How does a small protein grip a surface that is oily in one place and crowded with charges right beside it? Our target, an HTH arsR-type domain-containing protein, poses that problem: its helices expose hydrocarbon side chains, while the adjoining strands mix acids, bases and open backbone.

The target sequence is: MEPLLIYKALSNETRCQILSWLKNPENHFDEKPYLEQDLNFQVGVCVGDIQLKTGLAQSVISSYLLTMKKAGLLDSDRIGKWTYYRRNEKTIREFSEYVQNEL

The binder is a nanobody, and it starts as: DVQLVESGGGLVQPGGSLRLSCAASGFPIDLLPTGWFRQAPGKEREFIGSISDSDRRTFYAVSEKGRFTISRDNSKNTLYLQMNSLRPEDTAVYYCAAFELALEDDADYWGQGTLVTVSS

The two are predicted to dock like this:
């Protein structure tokens, strides 16, 4: 867990919003297409759905997701035709403890 | 600069085995999901399978289940494809790939490919 990378990743309103949406994806995204492919939100949210919800250009969402990945805040999987992103709860828990104990 | 370089292709007899390697440079192999595609002569490129970025979970196309195994060695920054019980129909150029935003049967980063020939 690298705190400076996390500070940089979370110093942006949209990146924080992405993380928040992924906490309870059923409140923000339509799960029906996932269920039709024998998946659910435990694999994460498809990158296309995230991009659509942010309304950001492809290059911007790419930079944001990579920044969050490099900070360890997200995990991703390629399943068939789509890449899915989800929260890395281990990193988030470790960061919470770091803030409490060291800052 | 992201680069993926496949190796280990060659001629193998039906029923044989082969292990392909894909060396990554310019990024840690576990930063993005990675995987393998193949393209047989005159056919469309097809997805074989993928491995997650962090927890090494694997996902395979239904047709390849049980014969092919994807693995990764993070210390060597290398992705592997173990192919067993090879058949002439497995003859193809095999490509290593990494995924970020690519949709459908596409990938964001591609290797140059390595040829596998399965023939009697």
């Amino acid at each position: 867990m690298e705190p400076l990378l996390i500070y940089k990743a979370l110093s942006n309103e949209t990146r924080c919003q992405i993380l928040s949406w992924l906490k309870n994806p059923e409140n923000h995204f339509d799960e029906k297409p996932y269920l039709e492919q024998d998946l659910n939100f435990q694999v994460g949210v498809c990158v296309g759905d995230i991009q659509l919800k942010t309304g950001l250009a492809q290059s911007v969402i790419s930079s944001y997701l990579l920044t969050m990945k490099k900070a360890g805040l997200l995990d991703s999987d390629r399943i068939g035709k789509w890449t899915y992103y989800r929260r890395n709860e281990k990193t988030i828990r470790e960061f919470s403890e770091y803030v409490q104990n060291e800052l | 600069d992201v680069q993926l370089v496949e190796s280990g292709g060659g001629l193998v007899q039906p029923g044989g085995s082969l292990r392909l390697s894909c060396a990554a440079s310019g990024f840690p192999i576990d930063l993005l999901p990675t995987g393998w595609f193949r393209q047989a002569p005159g056919k469309e490129r097809e997805f074989i399978g993928s491995i997650s970025d962090s927890d090494r979970r694997t996902f395979y196309a239904v047709s390849e289940k049980g014969r092919f195994t994807i693995s990764r060695d993070n210390s060597k920054n290398t992705l592997y494809l173990q192919m067993n019980s090879l058949r002439p129909e497995d003859t193809a150029v095999y490509y290593c790939a990494a995924f970020e935003l690519a949709l459908e049967d596409d990938a964001d980063y591609w290797g140059q490919g390595t040829l596998v020939t399965v023939s009697s």

Nothing here comes from a binding experiment; every structure and outcome is computed. Residues are numbered sequentially along each chain, without an antibody scheme.

At the start, the binder's first loop, CDR1, lies against target Leu66, Lys69 and Lys70 and reaches the strand from Asp75 to Ile79. CDR2 follows that strand, while CDR3 spans target Arg78 and the helix around Ser62. Each trial changes binder residues in the current lead, the best design so far, and is compared with it.

Trial 1 puts tyrosine in place of Leu32 in CDR1 and glutamate in place of Asp105 in CDR3, and is predicted to destabilize the complex. Leu32 only grazes target Leu66 and Lys69, as Asp105 does Arg78 and Lys81. The variant cannot be placed reliably, and neither change can be singled out.

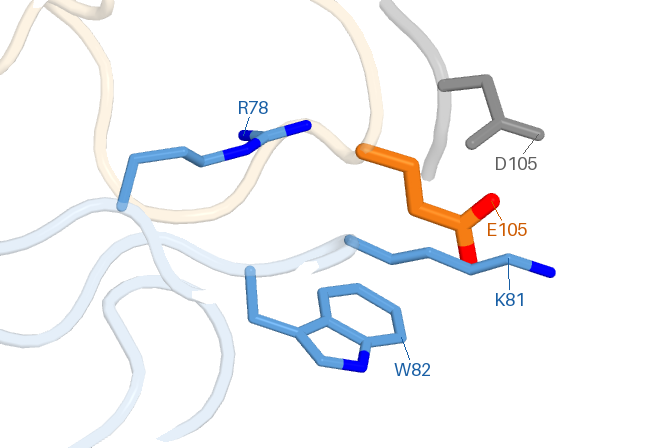
Glutamate (orange) in place of Asp105 (gray), overlaid on the earlier pose, with target Arg78, Lys81 and Trp82 (blue). These views use one predicted model apiece and draw its polar contacts as dashes; some don't hold up in repeat predictions, and the text doesn't count them.

Trial 2, tyrosine in place of Glu100 in CDR3, is predicted to destabilize the complex. The glutamate hydrogen-bonds to target Ser62, and its backbone to Tyr85. The ring may be too bulky here, though no dependable structure shows it.

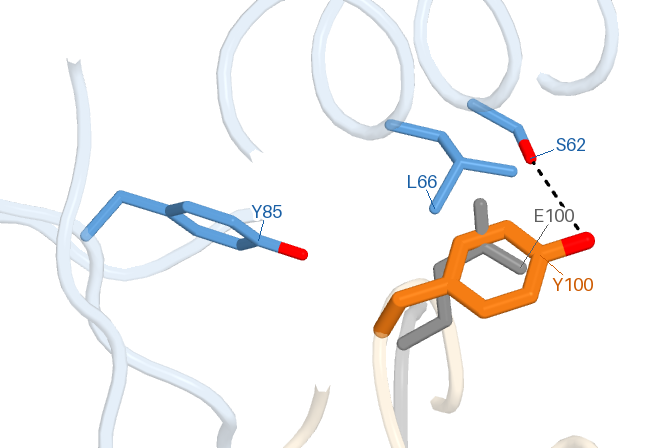
Tyrosine in place of Glu100, with target Ser62, Leu66 and Tyr85.

With glutamine in place of Asp105, trial 3 gives a predicted loss of stability. Aspartate hardly reaches target Arg78 and Lys81, and the variant's position is uncertain. Lost charge attraction could matter, although the variant in trial 1 keeps the charge and also suffers.

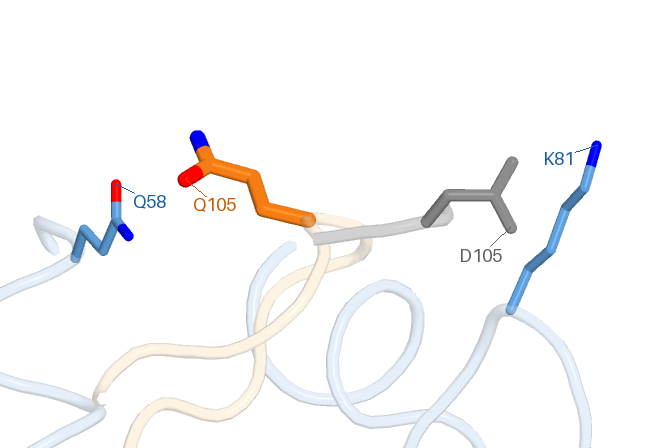
Glutamine in place of Asp105, overlaid on the earlier pose, with target Gln58 and Lys81.

In trial 4, glycine in place of Ala102 in CDR3 is predicted to destabilize the complex. The alanine's backbone hydrogen-bonds to target Arg78, whereas the variant settles on no clear arrangement. Glycine may make the loop too flexible.

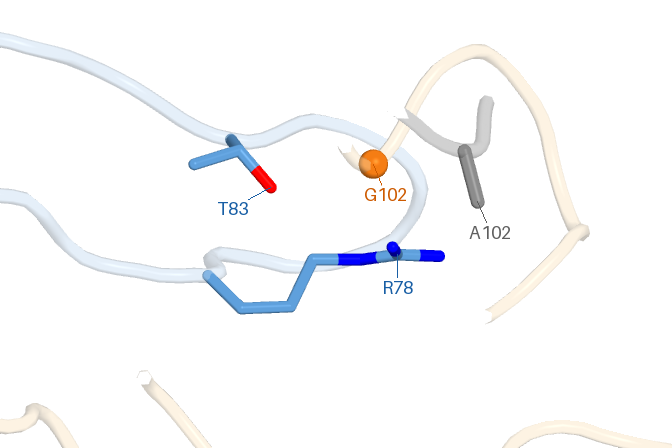
Glycine in place of Ala102, with target Arg78 and Thr83.

Trial 5 puts alanine in place of Leu32, and the prediction is a less stable complex. The variant has no reliable placement. Since leucine only brushes target Leu66 and Lys69, its value may lie in shaping CDR1.

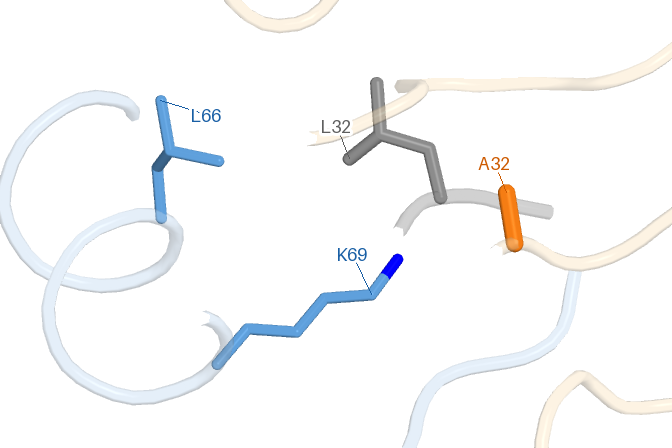
Alanine in place of Leu32, with target Leu66 and Lys69.

Trial 6, leucine in place of Glu100, is predicted to stabilize the complex greatly. The hydrogen bond to target Ser62 gives way to packing against Ser62, Leu65 and Leu66, while the backbone bond to Tyr85 survives. This greasy patch appears to suit a medium-sized hydrocarbon better than a charge or tyrosine's large ring. The variant becomes the current lead.

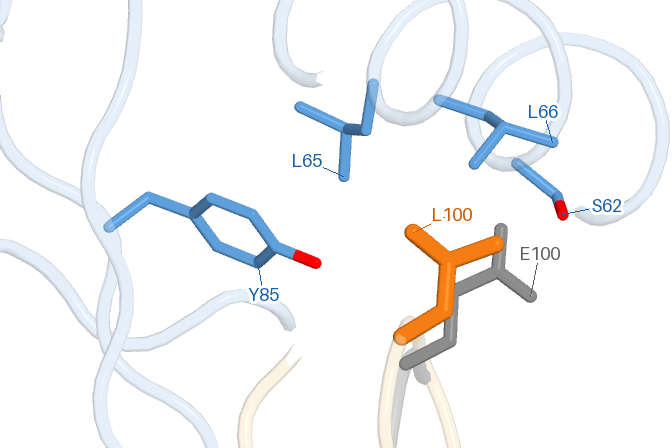
Leucine in place of Glu100, with target Ser62, Leu65, Leu66 and Tyr85.

Trial 7 combines aspartate in place of Pro33 in CDR1 with serine in place of Asp53 in CDR2, and is predicted to destabilize the complex severely. Pro33 rests on target Ser76, Asp77 and Arg78; Asp53 forms a salt bridge with Lys69 and hydrogen-bonds to Ser76. No trustworthy structure emerges. Trading a rigid ring for an acid near Asp77 could be costly, but the changes are not separated.

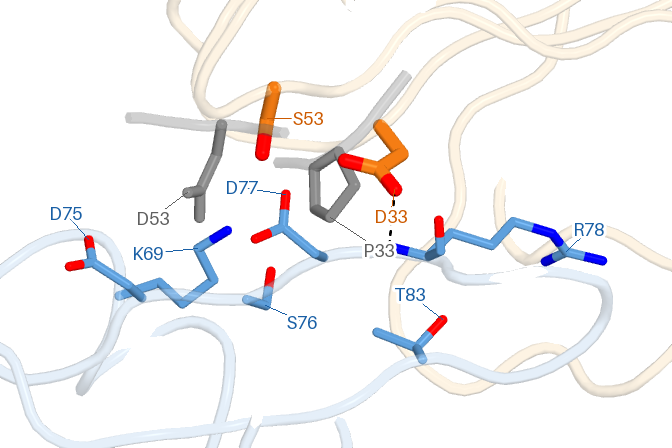
Aspartate in place of Pro33 and serine in place of Asp53, with target Lys69 and Asp75 through Arg78.

Tryptophan in place of Asp106 in CDR3, trial 8, is predicted to destabilize the complex sharply. The backbone hydrogen bond to target Arg78 disappears, leaving a glancing touch. Binder Ala102 gains a bond to Thr83, but Pro33, Phe47 and Phe59 lose packing on target Arg78, Gly80 and Asp77, respectively, suggesting a wider disturbance along the strand.

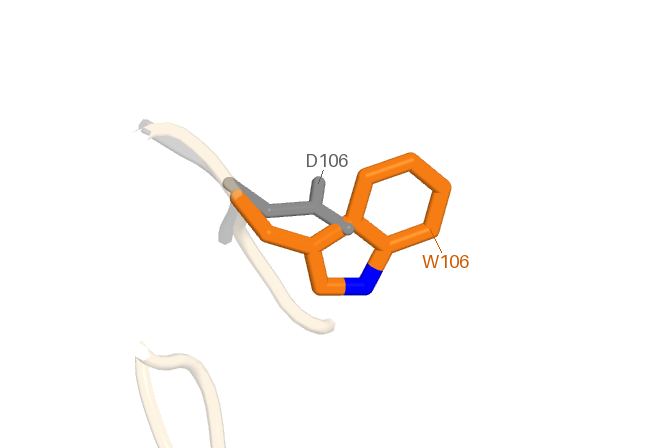
Tryptophan in place of Asp106, with no target residue near enough to draw.

In trial 9, glutamate in place of Ser50 in CDR2 brings a large predicted destabilization. Serine nestles against target Arg78 and hydrogen-bonds to its backbone. The variant's geometry is unresolved, but a long side chain probably lacks room, however attractive its charge looks beside arginine.

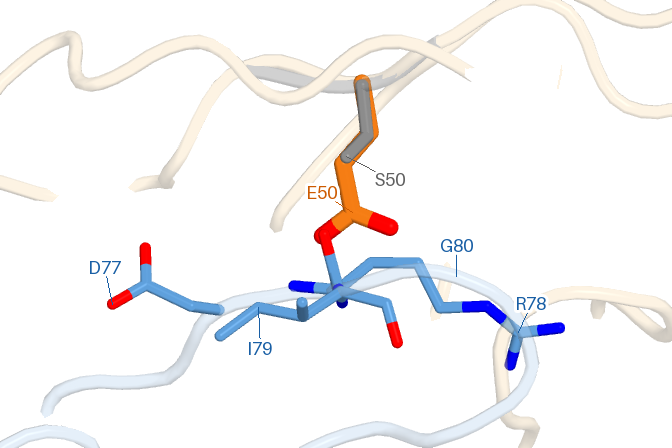
Glutamate in place of Ser50, overlaid on the earlier pose, with target Asp77 through Gly80.

Trial 10 puts isoleucine in place of Leu31 in CDR1 and glycine in place of Glu104 in CDR3, and is predicted to destabilize the complex. Position 31 keeps its backbone bond to target Lys69 and its packing on Lys70, but stops packing on Lys69. Glycine preserves the backbone bonds to Arg78 and Lys81. Binder Phe47 and Phe59 also lose contacts, and either change could be responsible.

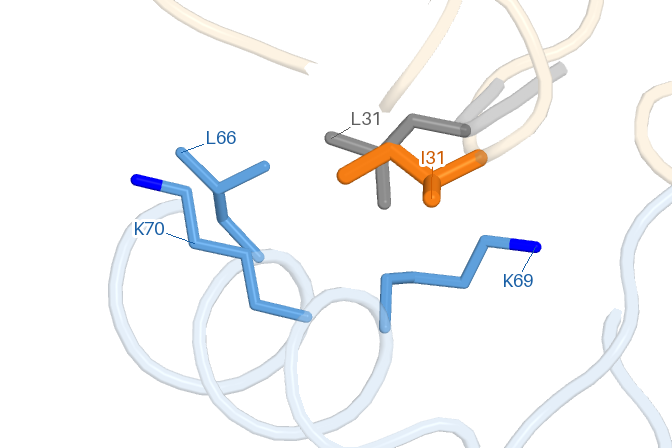
Isoleucine in place of Leu31, with target Leu66, Lys69 and Lys70.

Glutamate in place of Leu103 in CDR3, trial 11, is predicted to stabilize the complex. Both side chains lie against target Trp82, so that contact does not explain the gain. An acid may benefit from the nearby positive charges of Arg78 and Lys81. Glu103 joins Leu100 in the current lead.

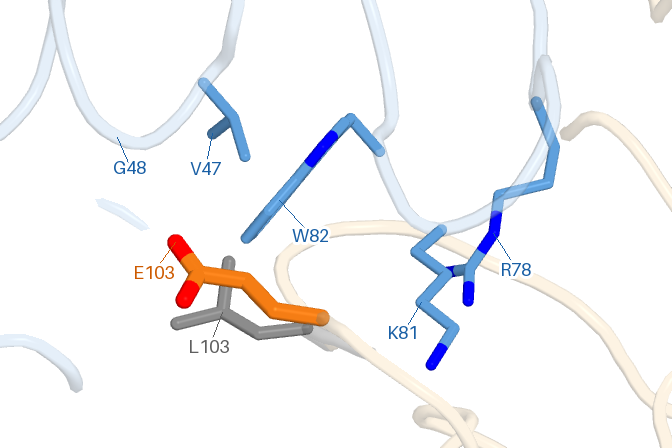
Glutamate in place of Leu103, with target Val47, Gly48, Arg78, Lys81 and Trp82.

Trial 12 pairs glutamate in place of Leu31 with glutamine in place of Asp53, and is predicted to destabilize the complex greatly. In the current lead, both positions engage target Lys69, through packing and a salt bridge respectively. Disturbing both may be too much, though the variant yields no credible arrangement to inspect.

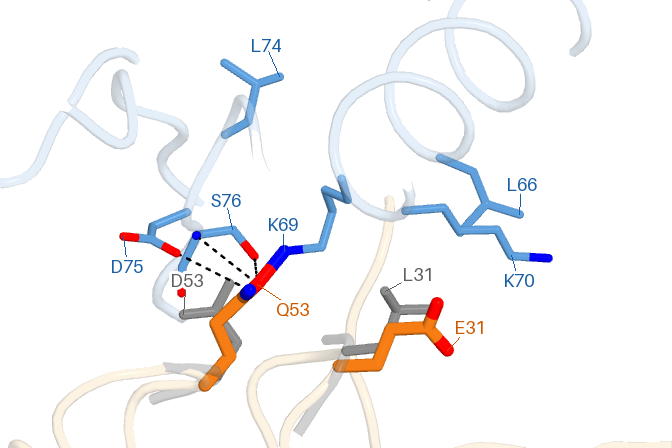
Glutamate in place of Leu31 and glutamine in place of Asp53, with target Lys69, Lys70, Asp75 and Ser76.

Trial 13 puts isoleucine in place of Leu31 and glycine in place of Glu104, now alongside Glu103, and predicted stability falls. Packing on target Lys69 is again lost. In the current lead, Glu104 also forms a salt bridge with target Lys81 and touches Trp82; glycine keeps only the backbone bonds. The cost cannot be divided between the changes.

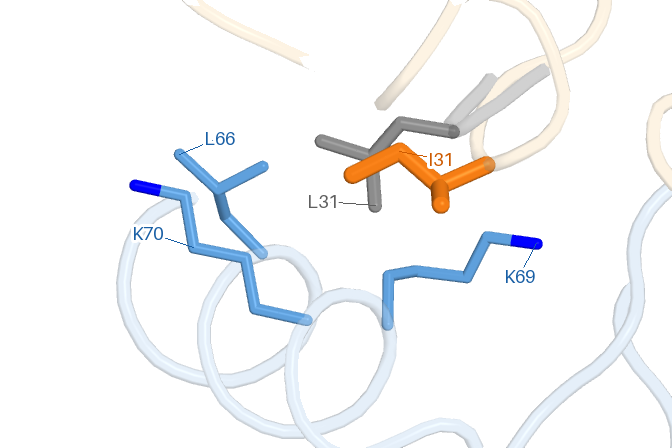
Isoleucine in place of Leu31, beside target Leu66, Lys69 and Lys70.

In trial 14, tyrosine in place of Glu104 is predicted to leave stability about the same. The backbone bonds at this position persist, as does contact with target Trp82. Packing on Lys81 replaces the salt bridge and may compensate for it, while binder Asp106 loses its bond to Arg78. The current lead keeps Glu104.

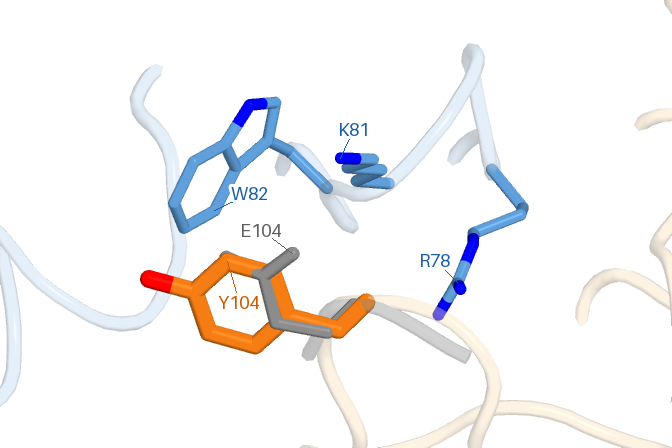
Tyrosine in place of Glu104, with target Arg78, Lys81 and Trp82.

Trial 15, serine in place of Asp53 with methionine in place of Leu101 in CDR3, is predicted to stabilize the complex. Serine exchanges the salt bridge to target Lys69 for a hydrogen bond, still bonds to the Ser76 backbone, and removes a negative charge near Asp75 and Asp77. Methionine retains packing on target Val47, Ile61 and Ser62 but leaves Gln58, and binder Ala102 gains a backbone bond to Thr83. Relief of repulsion is plausible, but neither change is isolated, and Ser53 does not rescue trial 7. Both enter the current lead.

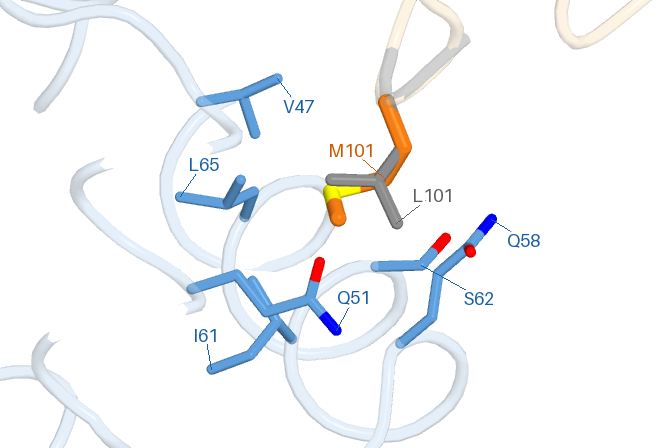
Methionine in place of Leu101, with target Val47, Gln58, Ile61 and Ser62.

Tyrosine in place of Phe99 in CDR3, trial 16, is predicted to destabilize the complex. Either ring lies against target Arg78, but binder Ser52 and Phe59 lose their contacts with Asp77, and Ala102 its bond to Thr83. The added hydroxyl seems to nudge the surrounding loops.

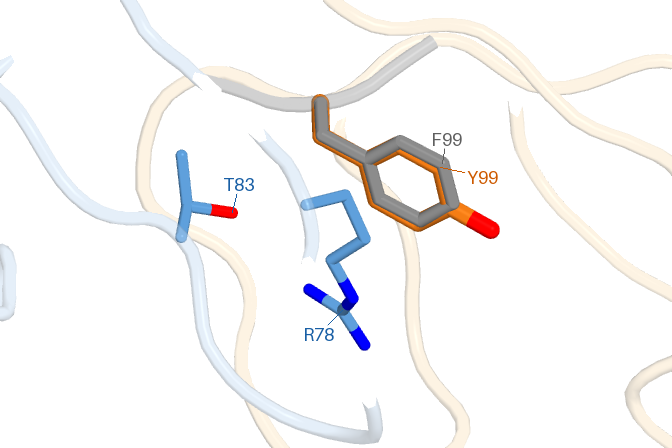
Tyrosine in place of Phe99, with target Arg78 and Thr83.

Trial 17 puts tryptophan in place of Leu32, with a large predicted destabilization. The ring packs against target Leu66, which leucine only skims, but binder Leu100 loses contact with Ser62 and Leu65. The new contact apparently displaces more valuable ones. Since alanine also fares poorly, leucine's intermediate size seems to suit this position.

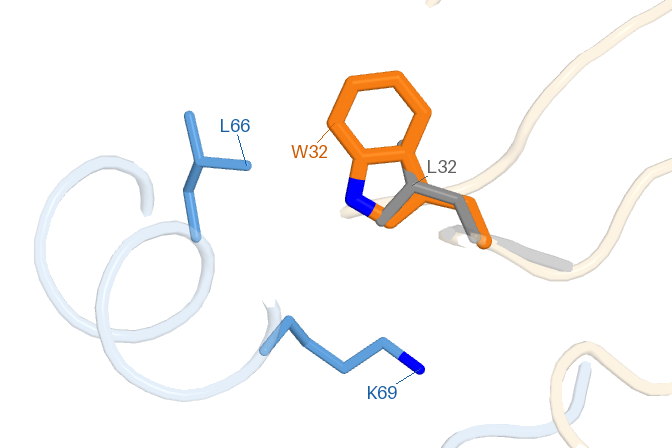
Tryptophan in place of Leu32, with target Leu66 and Lys69.

The best design overall comes from trial 15 and carries Ser53, Leu100, Met101 and Glu103. Its interface is modelled with confidence, and its complex is predicted to be far more stable than the starting one.

Its sequence is: DVQLVESGGGLVQPGGSLRLSCAASGFPIDLLPTGWFRQAPGKEREFIGSISSSDRRTFYAVSEKGRFTISRDNSKNTLYLQMNSLRPEDTAVYYCAAFLMAEEDDADYWGQGTLVTVSS

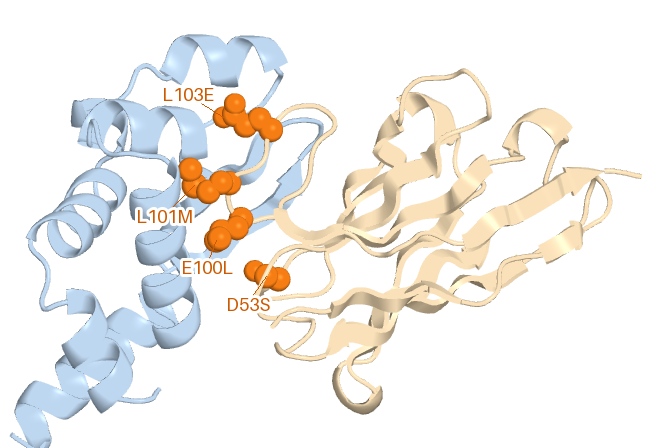
The final complex, with the target pale blue, the binder pale orange and side chains that differ from the start as orange spheres.

So what does this target want? On the helical side, the predictions favor medium-sized nonpolar side chains, most clearly binder Leu100 against target Ser62, Leu65 and Leu66, with methionine or leucine at 101 and the leucines at 31 and 32 retained. Near target Lys81 and Trp82, they favor glutamate at binder position 103, while 104 accepts glutamate or tyrosine with its backbone bonds intact.

Around target Arg78, they favor the close fit of binder Ser50, Phe99, Ala102 and Asp106, with Pro33 and Asp105 left in place. Beside the acidic Asp75 and Asp77, a small neutral serine at binder position 53 does well, at least together with Met101.

The predictions argue against a charge or a large ring at 100, much more or less bulk at 32, a long acid at 50, an extra hydroxyl at 99, glycine at 102 and tryptophan at 106. A new contact can cost predicted stability when it comes at the expense of neighboring ones.